Researcher: The target is ClpS, the adapter of the ATP-dependent Clp protease, from an unclassified member of the Phyllobacteriaceae. The site spans strands, nearby loops and the edge of a helix.

The target sequence, possibly one domain of the protein, is MSQQTTVTPRTKVKAKVERPKLWKVILLNDDFTPREFVVVVLKTVFRMNQARAYSVMMTAHQKGACVIAVFTKDVADTKAKEATELGKSKGYPLFFTTEPEE

The starting design, a 72-residue minibinder, is QEEALSPRERRRRKLRRKLRAEAAKLEVYEFAERQAREKGKSPEEVRHIARKREQVARLLERAARKYREVAQ

Predicted starting complex, target first:
């Protein structure tokens, strides 16, 4: 005997549902930014813990790039710019970019 | 309507994003190269950054050329 309550279909109507497209934030490898600084940026801007930030940094180092997060467009662009500017403030060519998901 | 972008317009927008990304990447490398010189980094370090900057500059030129070919 099922105890689940099934939601009754709504009278449908038009469904102009617009969902914001999600955007990937991508960390690109460079040979100049110290690894510990990359980890700090990932922890502070993207709120990663130490283990995750280290893993992401190593993936970018080994594969050239790593998709590190997905957000709505405005948030993704803002965070990528913030992280890139942190590296720039120290003279590093640290670069985060965004691309649409899918 | 506005949602119905042609394949040409979708390609044009994709190239524009790539163009802007390469331009932004070039700026960070140009700044890093300048900082390396000001901080007295070795000539080998400065040359290494410069080679990467030149690589990005070439990618930017390629992207700009492709964008012009599909724009219009």
């Amino acid at each position: 005997m099922s105890q689940q309550t099934t939601v009754t279909p709504r009278t449908k109507v038009k469904a102009k549902v617009e969902r914001p497209k999600l955007w990937k934030v991508i960390l690109l490898n460079d040979d100049f930014t110290p690894r510990e600084f990359v980890v700090v940026v990932l922890k502070t801007v993207f709120r990663m813990n130490q283990a995750r930030a280290y893993s992401v940094m190593m993936t970018a180092h080994q594969k050239g790039a790593c998709v590190i997060a997905v957000f709505t467009k405005d948030v993704a662009d803002t965070k990528a710019k913030e992280a890139t500017e942190l590296g720039k403030s120290k003279g590093y060519p640290l670069f985060f970019t965004t691309e649409p998901e899918e | 309507q506005e949602e119905a972008l042609s394949p040409r317009e979708r390609r044009r927008r994709k190239l524009r994003r790539k163009l802007r990304a390469e331009a932004a990447k070039l700026e960070v490398y140009e700044f890093a190269e300048r900082q390396a010189r000001e901080k007295g980094k070795s000539p080998e370090e400065v040359r290494h950054i410069a080679r990467k900057r030149e690589q990005v500059a070439r990618l930017l030129e390629r992207a700009a050329r492709k964008y012009r070919e599909v724009a219009q």

Modeller: All structures here are computed, and each outcome comes from comparing predicted interfaces, not from measurement. The binder's first helix runs from target W23 and P100 across F95 to P93, while its second helix meets target F32.

Researcher: The first variant has R to N at position 17 and A to S at position 32. Binder R17 rests against target W23 and P100, and A32 against P93. How would engagement change?

Modeller: It is predicted to weaken sharply, with no reliable placement on the target. Shortening one side chain and making the other polar may cost nonpolar contact, but their effects can't be separated.

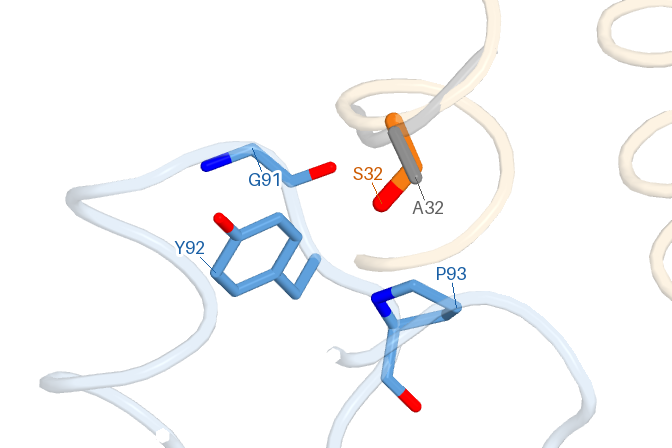
A to S at position 32, overlaid on the baseline pose near target G91, Y92 and P93, with the old side chain gray, the new one orange and target residues blue. These views use one predicted model apiece and draw its polar contacts as dashes; the text goes by what most predictions agree on, which may be fewer bonds.

Researcher: Is A to F at position 32, the residue beside target P93, likely to strengthen binding?

Modeller: Yes, predicted binding improves, and this becomes the baseline. The ring reaches target F32 and G91 as well as P93, although binder F31 and Q35 lose touch with G91. It probably covers surface that alanine leaves exposed.

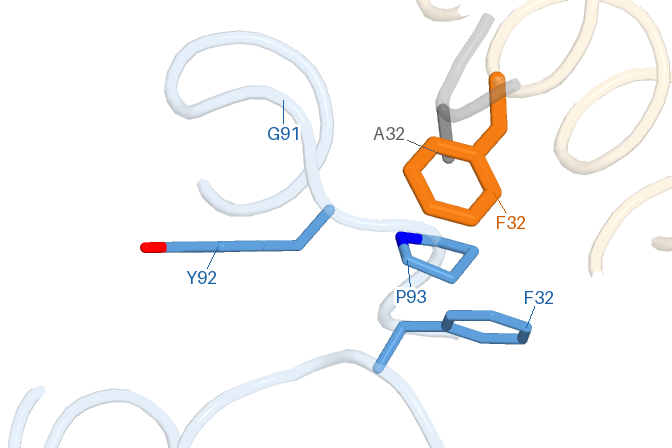
A to F at position 32, with target F32, G91, Y92 and P93.

Researcher: Take Q to N at position 1, K to Y at position 25 and F to M at position 31. Binder Q1 has no steady contact, K25 lies against target L28 and F95, and F31 against K88. Is that favourable?

Modeller: No, it is predicted to be very unfavourable, leaving no dependable binding mode. Tyrosine may fit poorly where lysine's flexible chain lies, or methionine may be a poor substitute for the ring.

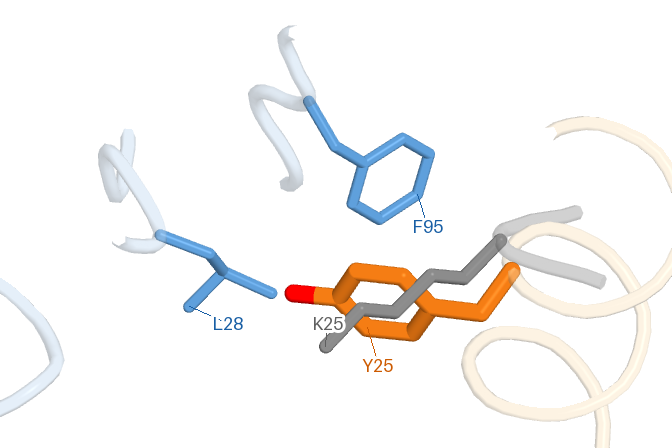
K to Y at position 25, overlaid on the baseline pose near target L28 and F95.

Researcher: Next come A to S at position 21, Y to D at position 29 and F to I at position 32. Binder A21 grazes target F95 and T97, while binder Y29 and F32 both meet target F32 and P93, the latter also G91. Would binding be unaffected?

Modeller: No, predicted binding drops steeply, and the binder's placement becomes uncertain. Swapping tyrosine for a short, charged aspartate beside nonpolar rings is a plausible cause, though it isn't isolated.

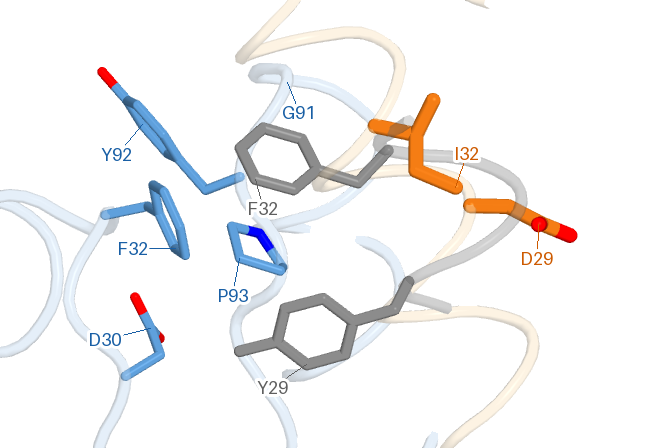
F to I at position 32 and Y to D at position 29, overlaid on the baseline pose near target D30, F32 and P93.

Researcher: How would A to L at position 71 change engagement? That alanine, near the end of the second helix, has no lasting target contact.

Modeller: It weakens predicted engagement. Leucine stays off the target too, and binder E2 gains a salt bridge with target K21, so the contacts don't explain the loss.

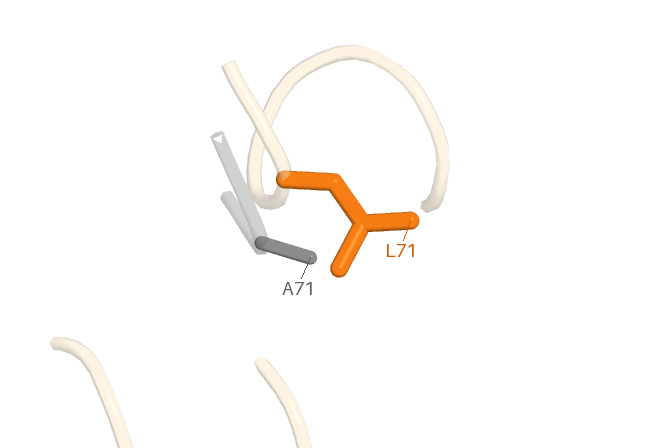
A to L at position 71, with no target residue close enough to draw.

Researcher: Consider R to A at position 10, R to H at position 17 and F to Y at position 32. Binder R10 is off the interface, R17 meets target W23 and P100, and binder F32 covers target F32, G91 and P93. Is stronger binding likely?

Modeller: No, it is expected to be much weaker, with no convincing pose. Histidine lacks arginine's reach and tyrosine adds a hydroxyl to a largely nonpolar contact, either of which could matter.

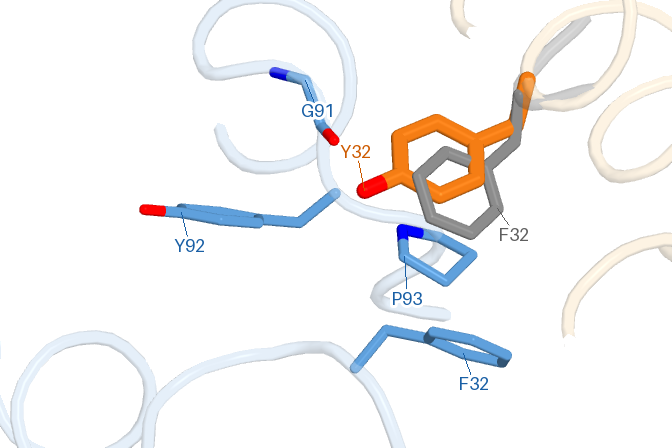
F to Y at position 32, overlaid on the baseline pose near target F32, G91, Y92 and P93.

Researcher: Are K to R at position 25 and H to R at position 48 favourable? Binder K25 touches target L28 and F95, and H48, on the second helix, touches target F32.

Modeller: Yes, the prediction is favourable, and both enter the baseline. The arginines keep those contacts, and R48 adds a hydrogen bond to the backbone of target D31, while binder K52 loses a salt bridge with D31. Arginine's long chain and polar tip may suit these spots, but the gain belongs to the pair.

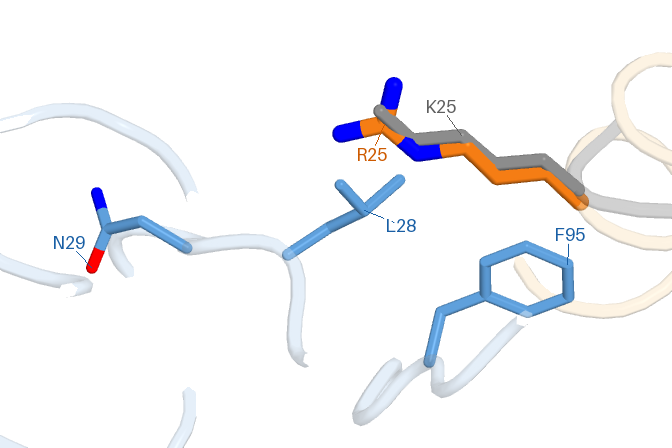
K to R at position 25, with target L28, N29 and F95.

Researcher: Now take K to R at position 14, L to Y at position 60 and A to L at position 71. None of the old residues holds the target steadily. Is it true that binding would be unaffected?

Modeller: No, predicted binding rises, and all three are carried forward. The new residues make no steady contact either, so the reason is unclear. L71 is unfavourable alone on an earlier baseline, so it may simply be riding along.

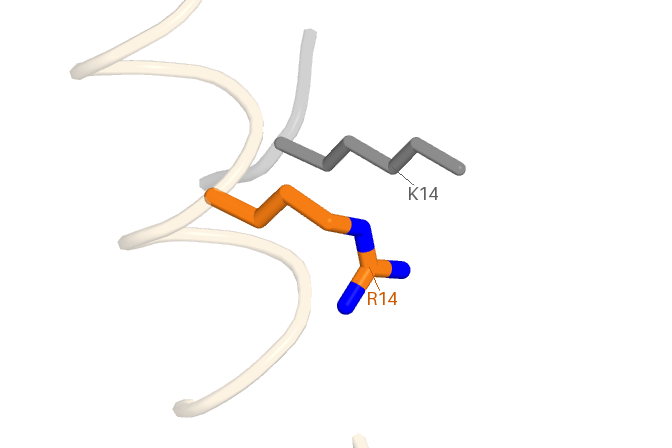
K to R at position 14, with no target residue within drawing range.

Researcher: How would V to A at position 28 and F to V at position 31 change engagement? Binder V28 sits on target P93 and F95, and F31 on K88.

Modeller: They greatly weaken it in the prediction. Neither smaller side chain keeps a steady contact, which suggests this stretch of helix needs bulk to reach the target.

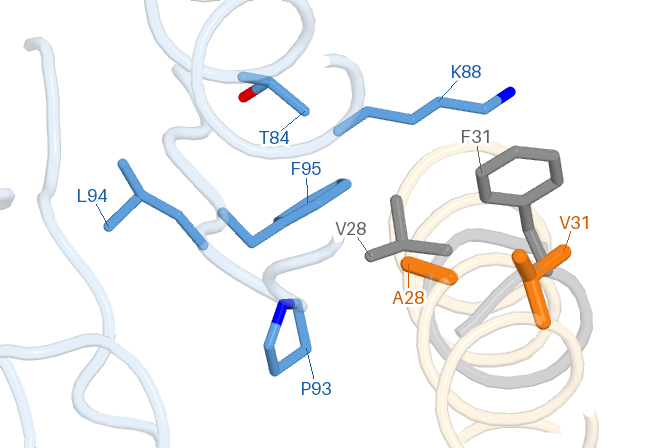
V to A at position 28 and F to V at position 31, with target K88, P93 and F95.

Researcher: Are Q to D at position 1, Q to G at position 35 and Q to E at position 55 likely to strengthen binding? None of these glutamines has a persistent target contact in the baseline.

Modeller: No, they are predicted to be about neutral, and the baseline stands. The replacements also stay clear of the target, which probably explains the tolerance.

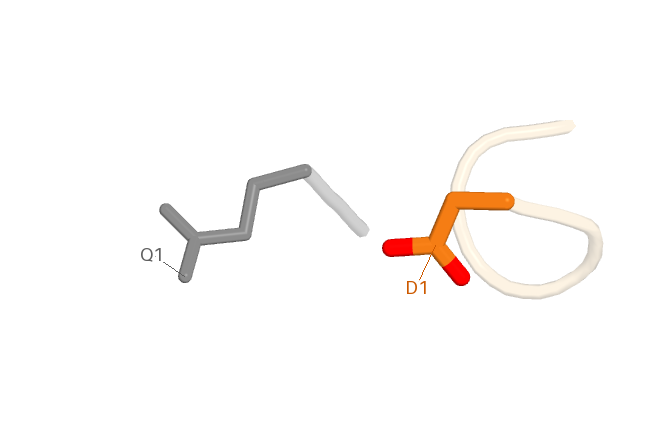
Q to D at position 1, with the old binder overlaid on the new pose and no target residue near enough to draw.

Researcher: Take R to Q at position 17, V to L at position 28 and F to I at position 32. Binder R17 meets target W23 and P100, V28 meets P93 and F95, and binder F32 meets target F32, G91 and P93. Is the combination favourable?

Modeller: Yes, it is predicted to be favourable and becomes the baseline. Q17 keeps W23 and hydrogen-bonds to the side chain and backbone of target T98. Binder L28 extends to K88, and I32 gives up target F32 but gains Y92. Binder R13 now touches P100, and both R13 and R14 form salt bridges with target E102.

An amide suits an exposed strand edge, and branched aliphatic chains suit the loop, though no single edit can take the credit. Isoleucine at 32 is evidently acceptable here, which casts more suspicion on its earlier companions, S21 and D29.

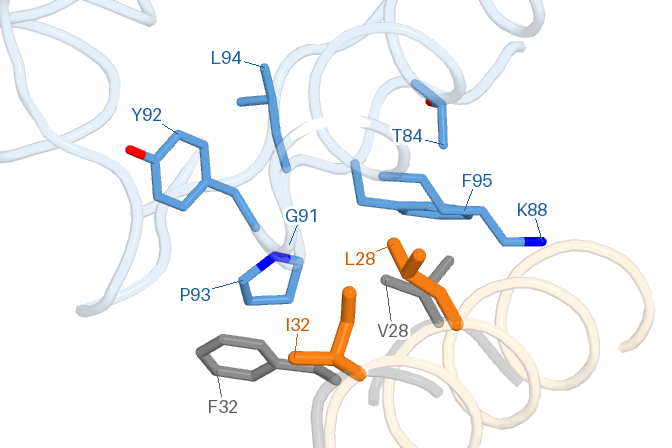
V to L at position 28 and F to I at position 32, with target K88, G91, Y92, P93 and F95.

Researcher: Would L to A at position 28 with Q to H at position 35 leave binding unaffected? Binder L28 contacts target K88, P93 and F95, while Q35 only brushes K88 and G91.

Modeller: No, predicted binding falls drastically, and no pose can be trusted. Both variants with alanine at 28 fare badly, suggesting a need for nonpolar bulk there, although each carries another edit.

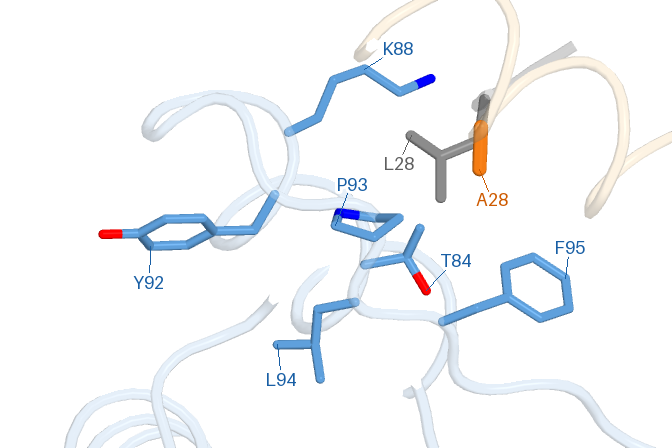
L to A at position 28, with target K88, P93 and F95.

Researcher: How would K to I at position 52 change engagement? That lysine, on the second helix, leans against target F32.

Modeller: Predicted engagement is far weaker, and the binder has no settled position. This edit stands alone, so the loss is its own. Lysine can probably lay its chain along the ring with its charge near acidic target D31, which shorter, uncharged isoleucine cannot do.

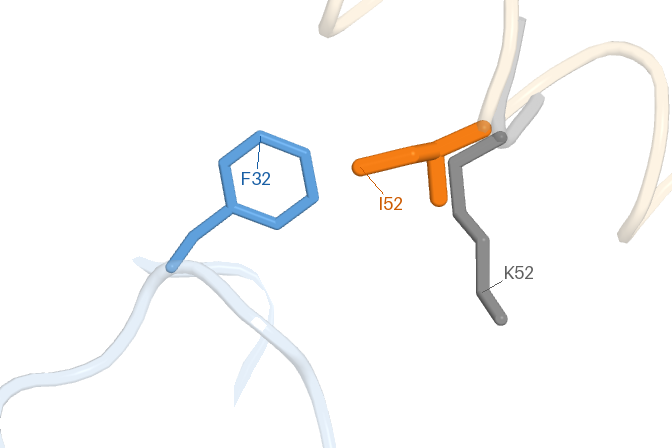
K to I at position 52, overlaid on the baseline pose near target F32.

Researcher: Are A to L at position 21, I to H at position 32 and I to N at position 49 likely to strengthen binding? Binder A21 skims target F95 and T97, I32 covers G91, Y92 and P93, and I49 touches target F32.

Modeller: No, they are expected to weaken it severely, without a credible pose. Two hydrophobic contacts turn polar, and leucine may crowd the space at 21. Any of these could be responsible.

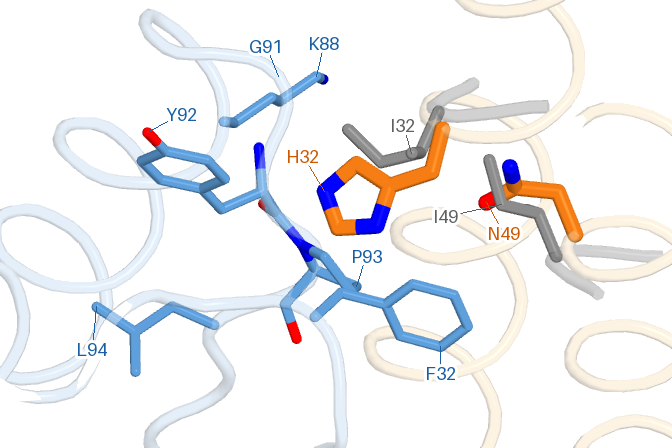
I to H at position 32 and I to N at position 49, overlaid on the baseline pose near target F32, G91, Y92 and P93.

Researcher: Is Q to E at position 17 favourable? The glutamine rests on target W23 and T98 and hydrogen-bonds to T98.

Modeller: It is roughly neutral in the prediction, so Q17 stays. Glutamate keeps only W23, but binder R20 takes over the hydrogen bonds to T98, and A21 settles against T97. These neighbours seem to compensate.

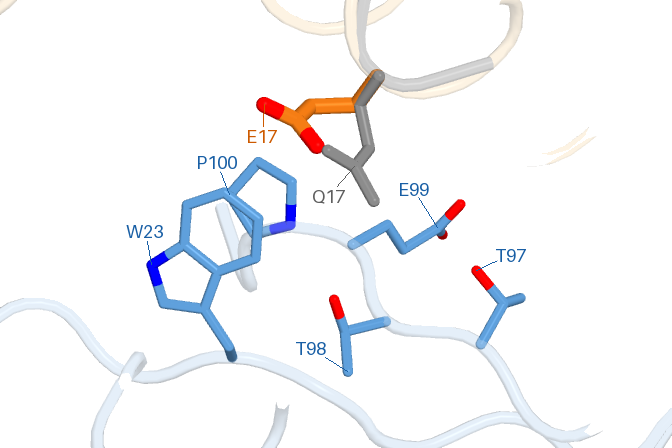
Q to E at position 17, with target W23, T97, T98 and P100.

Researcher: Is it true that R to M at position 13 would leave binding unaffected? Binder R13 touches target P100 and forms a salt bridge with E102.

Modeller: Yes, predicted binding is essentially unaffected, and the baseline keeps R13. Methionine retains P100 without the salt bridge, which seems dispensable, perhaps because R14 can also pair with E102.

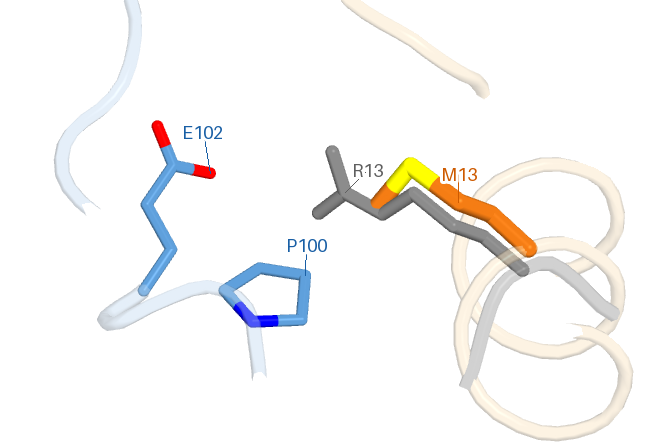
R to M at position 13, with target P100 and E102.

Researcher: Which design comes out best overall?

Modeller: The baseline that introduces Q17, L28 and I32, and also carries R14, R25, R48, Y60 and L71. It is predicted to bind far better than the start, with a confidently modelled interface.

Its sequence is QEEALSPRERRRRRLRQKLRAEAARLELYEFIERQAREKGKSPEEVRRIARKREQVARLYERAARKYREVLQ

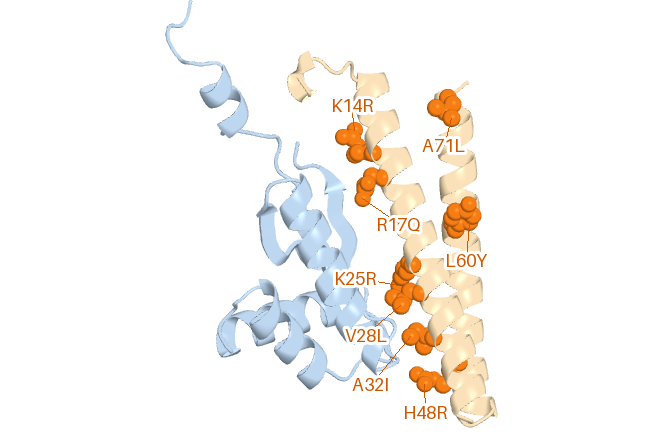
The final complex, with the target pale blue, the binder pale orange and side chains that differ from the start as orange spheres.

Researcher: What does this target want from a binder?

Modeller: The predictions favour a nonpolar face over target K88 and the G91 to F95 stretch: binder A24, the chain of R25, and substantial hydrophobic side chains at 28, 29, 31 and 32. Target F32 is enclosed by binder Y29 and I49 and the long, positively charged R48 and K52. Further along, glutamine or glutamate at 17 lies against target W23, with Q17 or R20 hydrogen-bonding to T98. Binder R13 and R14 pair with E102, though the charge at 13 appears optional.

The clearest thing to avoid is isoleucine at 52. On evidence from combined edits, the predictions also disfavour shrinking 28 or 31, and putting polar replacements at 29, 32 or 49.